Single swaps in a nanobody against UPF0125 protein BGP75_12765

The target is UPF0125 protein BGP75_12765 from Gammaproteobacteria.

Target sequence: MQISVVFANPEQPLWLKSTLAPGSTVKDAITCSGLLDRLPHLDLSSYKLGIFGKFARLDKPLEPGDRVEIYLPATANPKSIKGRKRSDSLVTVTD

Starting nanobody, numbered sequentially along the chain: QVQLVESGGGLVQAGGSLRLSCAASGFTVSEGYMHWYRQAPGKEREWVAAILGRRGSIHYADSVKGRFTISRDNAKNTVYLQMNSLKPEDTAVYYCNVLLLDDDLGIQNYWGQGTQVTVSA

Here is the predicted structure of the unmutated complex.
């Protein structure tokens, strides 16, 4: 099934696509998308997650075409990703 | 083309209120992941609030929760930040931001020019 993941952080926006087996979860989408390879110190427990704007837990099963969304945490600046350049934010690569 | 124009900044005494506006053109505000950021002199830019996608889910930084309210008016294609109980530490340039998903161009990231908010003791 076709799934996408949006890291909705203007300091380092990412939109990654992947194909997952039926029954895959939000956690599987994030791990298989390559997001954690790009952001190796990202602590997902610090972030709020959703599917099309509705909050979702890591163990929620996905449906074909779902877009998993990672929202900014309640802290003002997630420091683990602060060093990314603005120019990367203006041109987005979809995998 | 995509543009974001902030307005509504100014000088206000502590405890006062301001409403910022972010007028959008070139896209519909409900299509985007809309954010407010701020940057105080000598400090790094910090996230303040977000209103995200068609459902309009709303998120706040802990430092403003309970005092600031983000909203949008789809008919006016405008996002607002209502700032109440203002403190001197809220003094900053406030920026509107949008992330747009485009099937051909990928994720696009746009910032406004900013509007100054000054809160006097």
């Amino acid at each position: 099934m076709q799934i996408s993941v949006v890291f909705a952080n203007p300091e380092q926006p990412l939109w990654l696509k992947s194909t997952l087996a039926p029954g895959s979860t939000v956690k599987d989408a994030i791990t298989c998308s390559g997001l954690l390879d790009r952001l190796p110190h990202l602590d997902l427990s610090s972030y709020k997650l959703g599917i099309f704007g509705k909050f979702a837990r890591l163990d929620k099963p996905l449906e074909p075409g779902d877009r998993v969304e990672i929202y900014l945490p309640a802290t003002a600046n997630p420091k683990s990703i602060k060093g990314r350049k603005r120019s990367d934010s203006l041109v987005t690569v979809t995998d | 083309q995509v543009q974001l124009v902030e307005s509504g900044g100014g000088l206000v005494q502590a405890g006062g209120s301001l409403r910022l506006s972010c007028a959008a053109s070139g896209f519909t505000v409900s299509e985007g992941y809309m954010h407010w950021y701020r940057q105080a002199p000598g400090k790094e830019r910090e996230w303040v609030a977000a209103i995200l996608g068609r459902r309009g889910s709303i998120h706040y930084a802990d430092s403003v929760k309970g005092r600031f309210t983000i909203s949008r008016d789809n008919a006016k294609n405008t996002v607002y930040l209502q700032m109440n109980s203002l403190k001197p530490e809220d003094t900053a340039v406030y920026y509107c931001n949008v992330l747009l998903l485009d099937d051909d161009l990928g994720i696009q990231n746009y910032w406004g020019q900013g509007t100054q908010v000054t809160v006097s003791a």

All structures and all effects of sequence changes described here are computed predictions, not measurements.

Step 1. Upon the swap Gly106Asp, the complex is predicted to form less readily than with the starting design. In the nanobody's CDR3, Gly106 only grazes the target's Trp15, and with aspartate there the binder has no reliable placement. Glycine takes little room and allows unusual backbone angles, and either property may matter here. The starting design remains the best design so far.

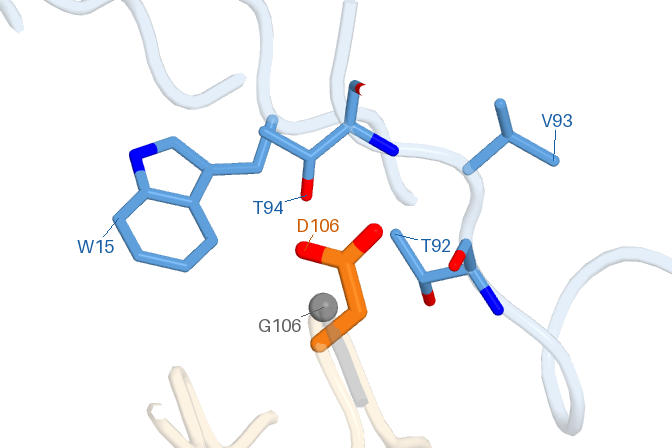
Gly106Asp is overlaid on the earlier pose near target Trp15 and Thr92, with the old residue gray, the new one orange and target residues blue. The close-ups each come from a single predicted structure, whose polar contacts are dashed; the description keeps to bonds found in a majority of the models.

Step 2. Leu52Arg is predicted to underperform the best design so far by a wide margin. Leu52, in CDR2, rests against the target's Tyr71, whereas the arginine variant cannot be positioned with confidence. A long, charged side chain is probably a poor substitute for a compact hydrophobic one against this ring. Leucine stays.

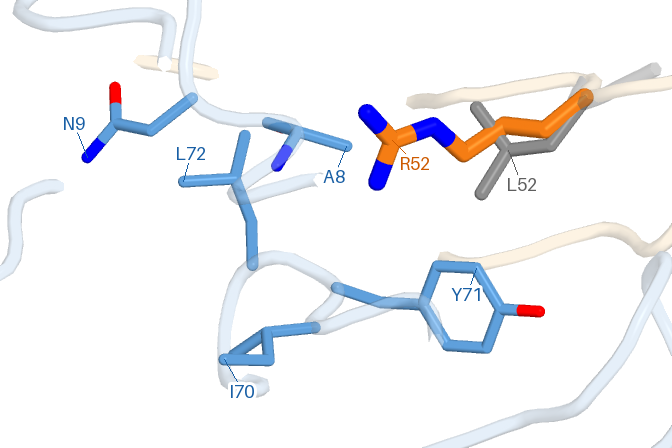
Leu52Arg is overlaid on the earlier pose beside target Ile70, Tyr71 and Leu72.

Step 3. The predicted verdict on Tyr33Met is reduced binding. Tyr33, in CDR1, packs against the target's Ala8 and Glu69 and hydrogen-bonds to its Arg67 and Glu69. Methionine keeps the packing and reaches target Val6, but has no hydroxyl to make those bonds. The binder also loses contacts with target Tyr71, Ala74 and Ala76, while gaining one with Lys54. The polar tip of tyrosine seems to suit this charged patch, and Tyr33 is kept.

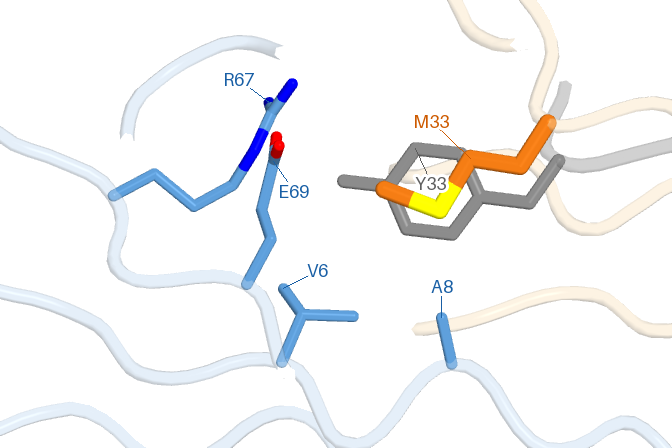
Tyr33Met is shown with target Val6, Ala8, Arg67 and Glu69.

Step 4. The call for Gly106Thr is that predicted binding is sharply down. Glycine's light touch on the target's Trp15 gives way to a complex of uncertain arrangement. Threonine is uncharged, so the charge of aspartate is unlikely to be the whole explanation for step 1. The swap is dropped.

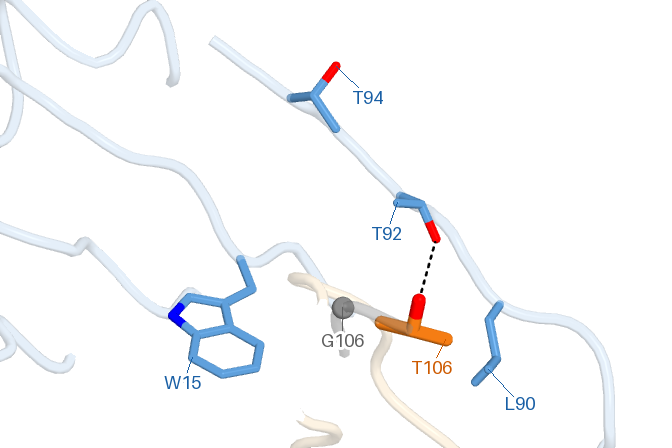
Gly106Thr is shown with target Trp15, Leu90, Thr92 and Thr94.

Step 5. With Asn109Gly, the complex is expected to form less readily. Asn109, in CDR3, hydrogen-bonds to the backbone of the target's Pro10 and lies against its Pro13. Glycine makes no lasting contact, and the binder's Tyr37 also lets go of target Glu11. A side chain at 109 apparently helps hold the binder against this proline-containing loop, so the swap is not adopted.

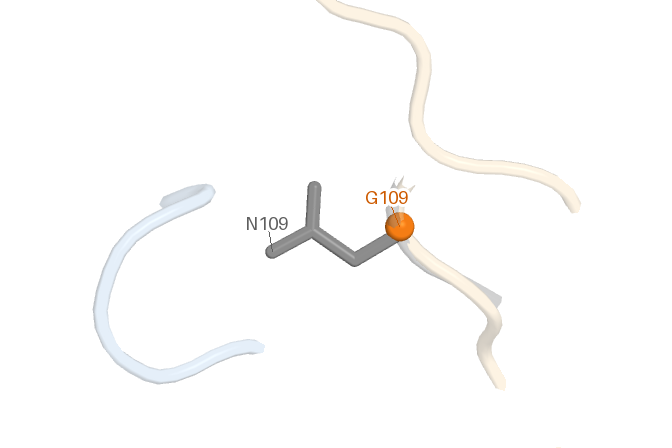
Asn109Gly is shown with the old binder overlaid on the new pose, where no target residue is near enough to be drawn.

Step 6. Set against the best design so far, Gly106Phe is predicted to fall far short. An aromatic ring could in principle stack on the target's Trp15, which glycine hardly reaches, but no dependable pose emerges. Hydrophobic bulk thus fares no better than the polar side chains tried here, and glycine stays.

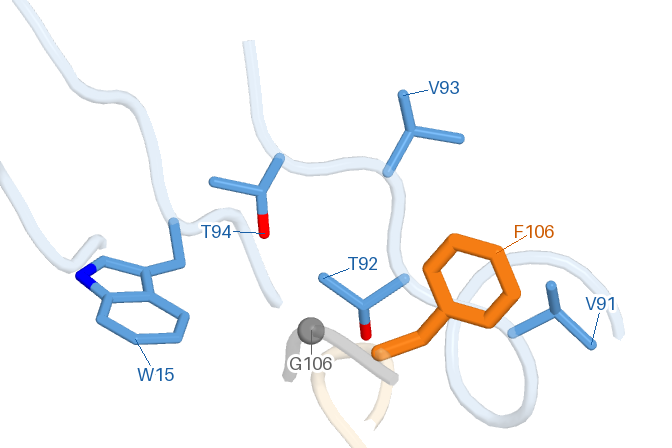
Gly106Phe is overlaid on the earlier pose near target Trp15 and Val91 to Thr94.

Step 7. For Ile107Asp, the computed verdict is greatly reduced binding. Ile107, in CDR3, lies across the target's Pro13, Leu14 and Trp15, a nonpolar stretch where a loop runs into a strand. With aspartate, the placement of the binder becomes uncertain. A carboxylate would probably have to shed water here for little return. Isoleucine is retained.

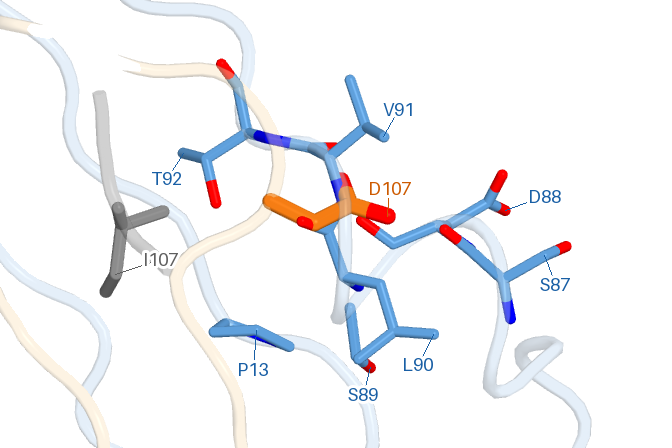
Ile107Asp is overlaid on the earlier pose with target Pro13 and Ser87 to Thr92.

Step 8. The call for Arg55Tyr is that predicted binding is up. In CDR2, Arg55 hydrogen-bonds to the backbone of the target's Phe52 and packs on its Gly53. Tyrosine gives up that bond but covers both Gly53 and Lys54, plausibly because its ring can lie along the lysine without bringing a like charge. Elsewhere, the binder's Tyr33, Ser57 and His59 gain contacts with target Tyr71, Phe55 and Lys48, respectively, while its Glu46 leaves target Ala76. This variant becomes the best design so far, and Tyr55 is carried forward.

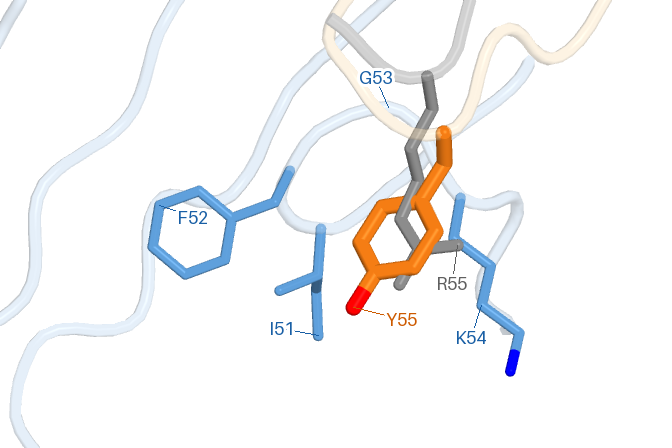
Arg55Tyr is shown with target Ile51, Phe52, Gly53 and Lys54.

Step 9. Upon Leu99Arg, the complex is predicted to form much less readily. In the best design so far, Leu99 of CDR3 nestles against the target's Ala8, Asn9, Pro10 and Pro13. The arginine variant has no well-defined pose. This largely nonpolar part of the loop seems to offer little to a long, charged side chain, and leucine stays.

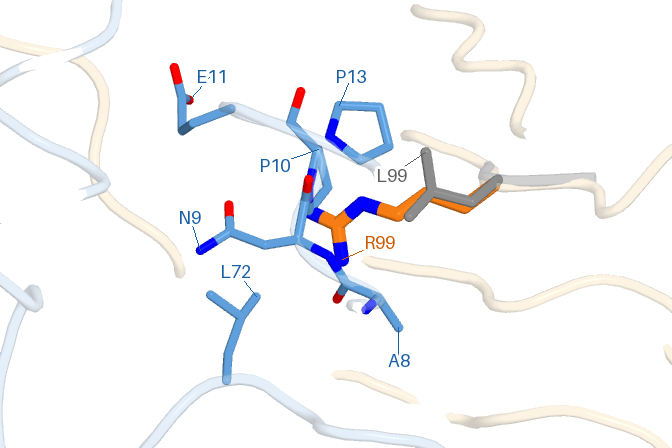
Leu99Arg is overlaid on the earlier pose beside target Ala8 to Glu11, Pro13 and Leu72.

Step 10. Leu99Tyr is also predicted to trail the best design so far by a long way. Leucine's fit against the target's Ala8 to Pro10 and Pro13 is replaced by an unreliable placement. Aromatic rings often pair well with proline, so the result suggests that size and shape matter at this position too. The swap is discarded.

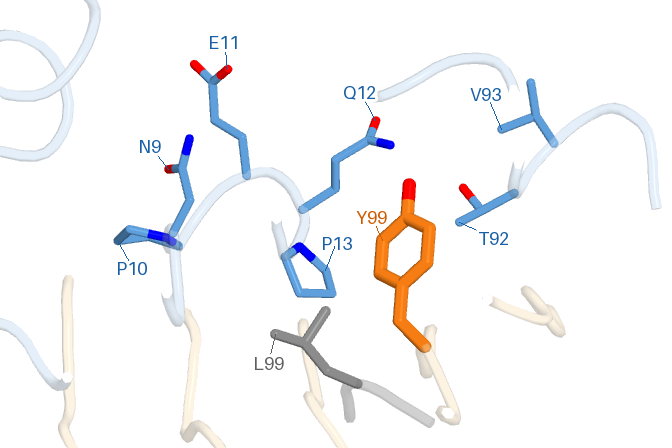
Leu99Tyr is shown with target Asn9 to Pro13, Thr92 and Val93.

Step 11. The modelled verdict on Gly106His is much weaker binding. Once more, a marginal contact with the target's Trp15 gives way to an uncertain pose. Acidic, small polar and ring-shaped replacements have now all done worse than glycine. So faint a contact does not explain this, and the likelier cause is that CDR3 needs glycine's flexibility or small size. Gly106 remains.

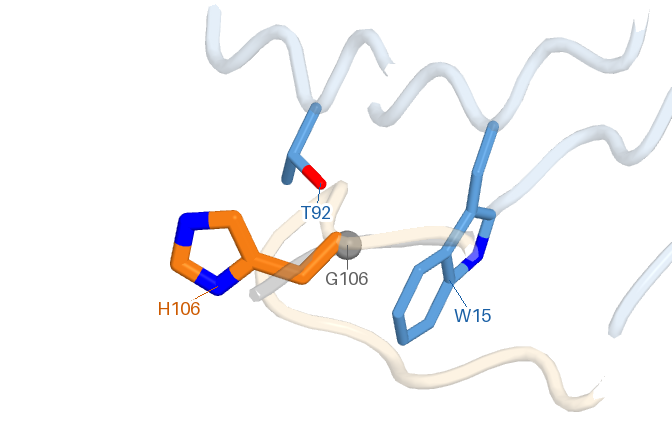
Gly106His is overlaid on the earlier pose near target Trp15 and Thr92.

Step 12. For Leu99Gln, predicted binding is steeply down. Glutamine is neutral and close to leucine in size, yet the binder no longer settles convincingly on the target loop around Pro10. Taken with the arginine and tyrosine variants, this points to a need for a side chain that is both nonpolar and moderate in size. Leu99 is kept.

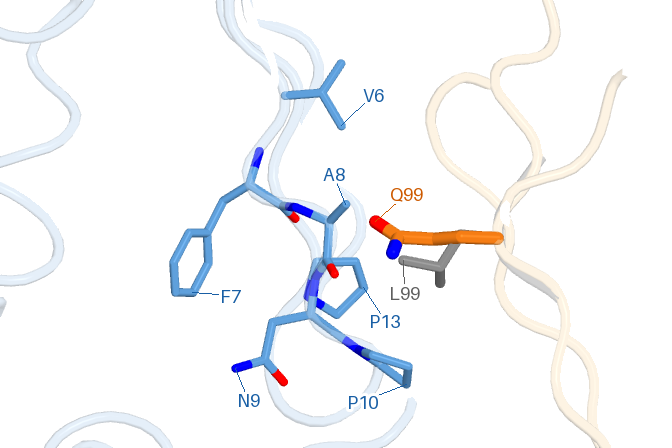
Leu99Gln is overlaid on the earlier pose with target Val6 to Pro10 and Pro13.

Step 13. With Tyr55Val, the complex is expected to form less readily. Valine touches the target's Gly53 and Lys54 just as tyrosine does, so the local contacts do not account for the difference. Farther away, the binder's Tyr37 and Trp47 lose their packing on target Leu72 and Pro73, and its Asp62 loses a backbone hydrogen bond to target Ala74. A new salt bridge from binder Glu44 to target Arg84 apparently does not compensate. The larger ring may help seat the whole binder, and Tyr55 stays.

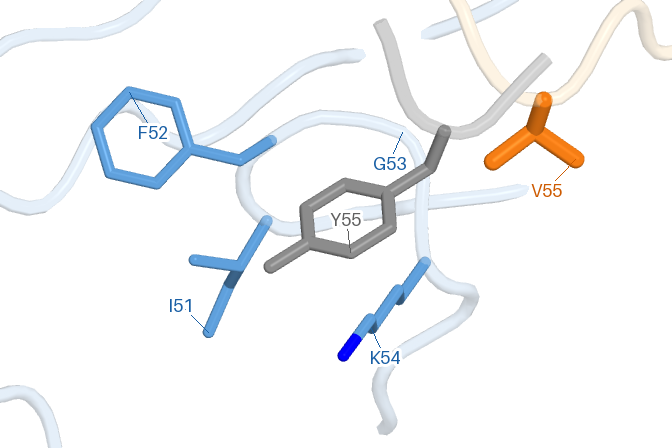
Tyr55Val is shown with target Ile51 to Lys54.

Step 14. Compared with the best design so far, Asn97Asp is predicted to perform far worse. Asn97, at the base of CDR3, packs on the target's Pro10, and the aspartate variant yields no trustworthy pose. The two side chains are almost identical in shape, which implicates the new charge or the loss of a hydrogen-bond donor. The nearby target Glu11 may add repulsion. Asparagine is retained.

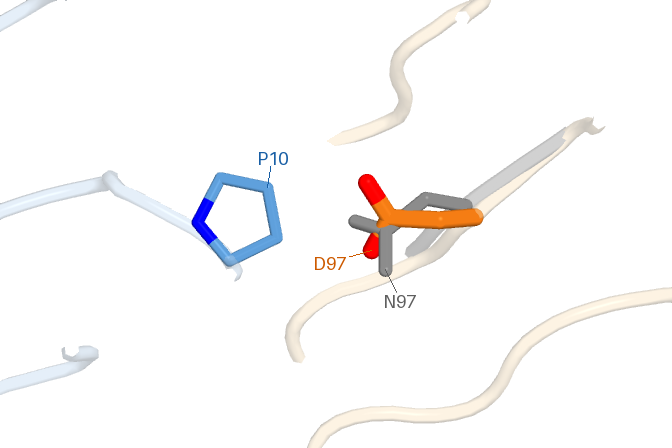
Asn97Asp is shown with target Pro10.

Step 15. The predicted verdict on Ser57Arg is weaker binding. Ser57, in CDR2, hydrogen-bonds to the backbone of the target's Gly53 through both its own backbone and its side chain, and packs on target Phe55. Arginine keeps only the packing. The binder's Tyr33, Tyr37 and His59 also lose contacts with target Tyr71 or Leu72. A small side chain probably lets the two backbones approach closely, and serine stays.

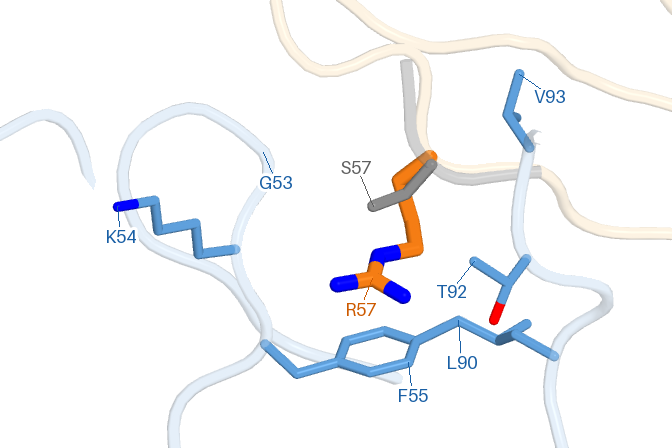
Ser57Arg is shown near target Gly53, Lys54 and Phe55, with the old binder overlaid on the new pose.

Step 16. The call for Asn109Val is that predicted binding is strongly up. Valine trades asparagine's hydrogen bond to the backbone of the target's Pro10 for packing against that proline. The binder's Trp111 gains contact with target Glu11, and its Tyr33 shifts away from target Val6 and Ala8 to pack on Gly53 and bond to its backbone. Binder Tyr55 loses touch with Gly53. Read alongside the glycine in step 5, this suggests that position 109 benefits from a side chain, and that nonpolar packing serves better than the hydrogen bond. Val109 joins Tyr55 in the best design so far.

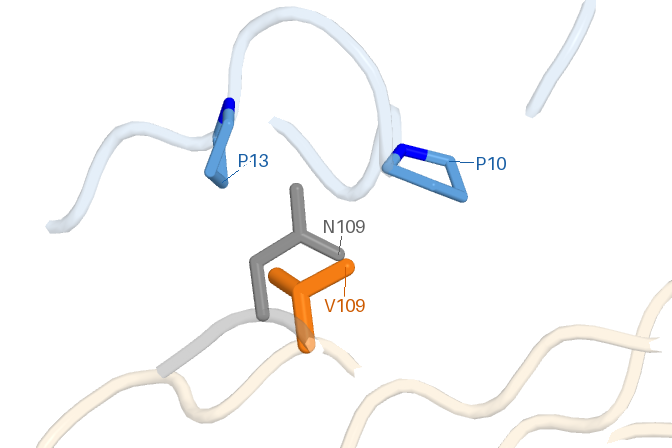
Asn109Val is shown with target Pro10 and Pro13.

Step 17. Upon His35Trp, the complex is predicted to form far less readily. His35, in CDR1, fits against both Pro10 and Leu72 of the target. Tryptophan, though larger, only brushes Leu72, and the salt bridge between the binder's Arg45 and target Glu11 disappears. The double ring is probably too big for the space, so histidine stays.

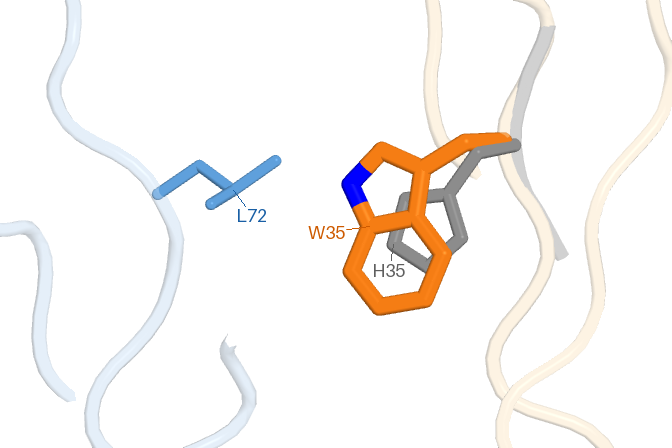
His35Trp is shown near target Leu72, with the old binder overlaid on the new pose.

Step 18. Leu101Val is predicted to underperform the best design so far by a large margin. Leu101, in CDR3, packs on the strand residues Val6 and Arg67 of the target. Valine keeps Arg67 and touches Trp15 but loses Val6, and the binder's Trp111 comes away from target Pro10. Both side chains are hydrophobic, so leucine's reach and shape seem to count. The swap is set aside.

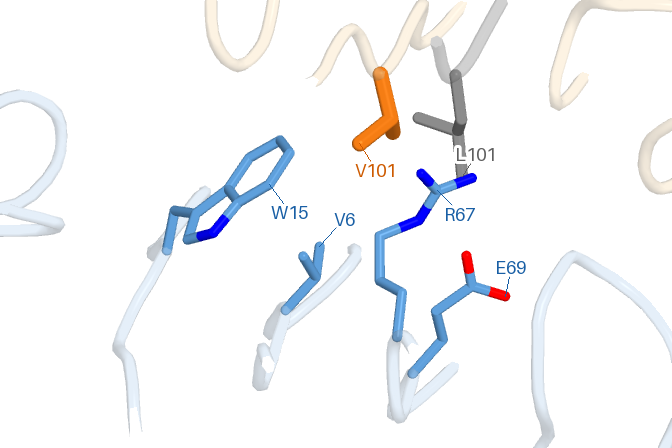
Leu101Val is shown with target Val6, Trp15, Arg67 and Glu69.

Step 19. The computed verdict on Leu101Gln is severely reduced binding. Glutamine has the length that valine lacks, but leucine's packing on the target's Val6 and Arg67 gives way to an uncertain pose. The position appears to need nonpolar character as well as reach, and Leu101 is kept.

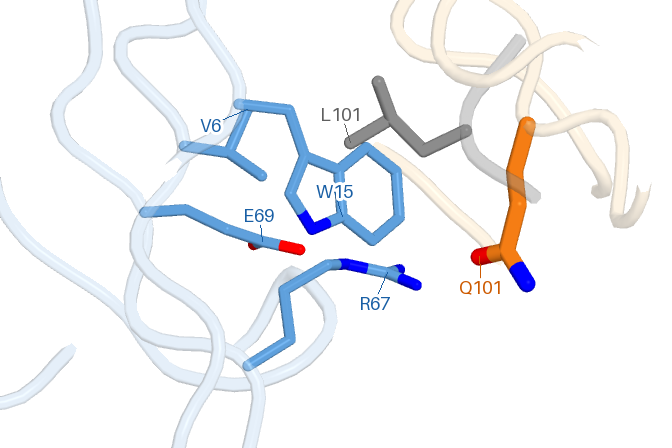
Leu101Gln is overlaid on the earlier pose with target Val6, Trp15, Arg67 and Glu69.

The best design overall is Arg55Tyr/Asn109Val. It is predicted to bind far better than the starting nanobody, and its interface is modelled with confidence.

Final sequence: QVQLVESGGGLVQAGGSLRLSCAASGFTVSEGYMHWYRQAPGKEREWVAAILGRYGSIHYADSVKGRFTISRDNAKNTVYLQMNSLKPEDTAVYYCNVLLLDDDLGIQVYWGQGTQVTVSA

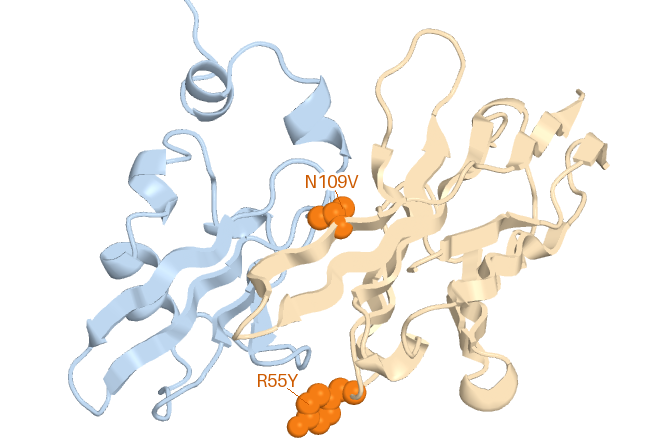
The final complex is shown with the target pale blue, the binder pale orange and the changed side chains, Tyr55 and Val109, as orange spheres.

The predictions favor a binder that wraps the target's Pro10 loop in close-fitting, uncharged side chains. On the nanobody these are leucine at 99, valine at 109, neutral asparagine at 97 and histidine at 35. Along the neighbouring target strands they favor aliphatic residues, with Leu101 on target Val6 and Arg67, and Ile107 on target Pro13 to Trp15. Binder position 106 does best as glycine, although it contributes little contact.

Around the target's Gly53 to Phe55 and Glu69 to Tyr71, the predictions favor a mix of packing and hydrogen bonding. The binder's Tyr33 bonds to target Glu69 and Gly53, its Leu52 rests on target Tyr71, its Tyr55 lies against target Lys54, and its small Ser57 bonds to the backbone of target Gly53. Binder Tyr37, Arg45, Trp47, His59, Asp62 and Trp111 complete the modelled interface, chiefly at target Pro10, Glu11 and Tyr71 to Thr75, though none was varied.

The changes to avoid, on these predictions, are charge at binder positions 52, 57, 97, 99 and 107, a polar amide at 99 or 101, larger rings at 35 or 99, and added side chains at 106. Shortening the side chain at 55 or 101, removing it at 109, or replacing Tyr33 with one that lacks its hydrogen bonding is also disfavored.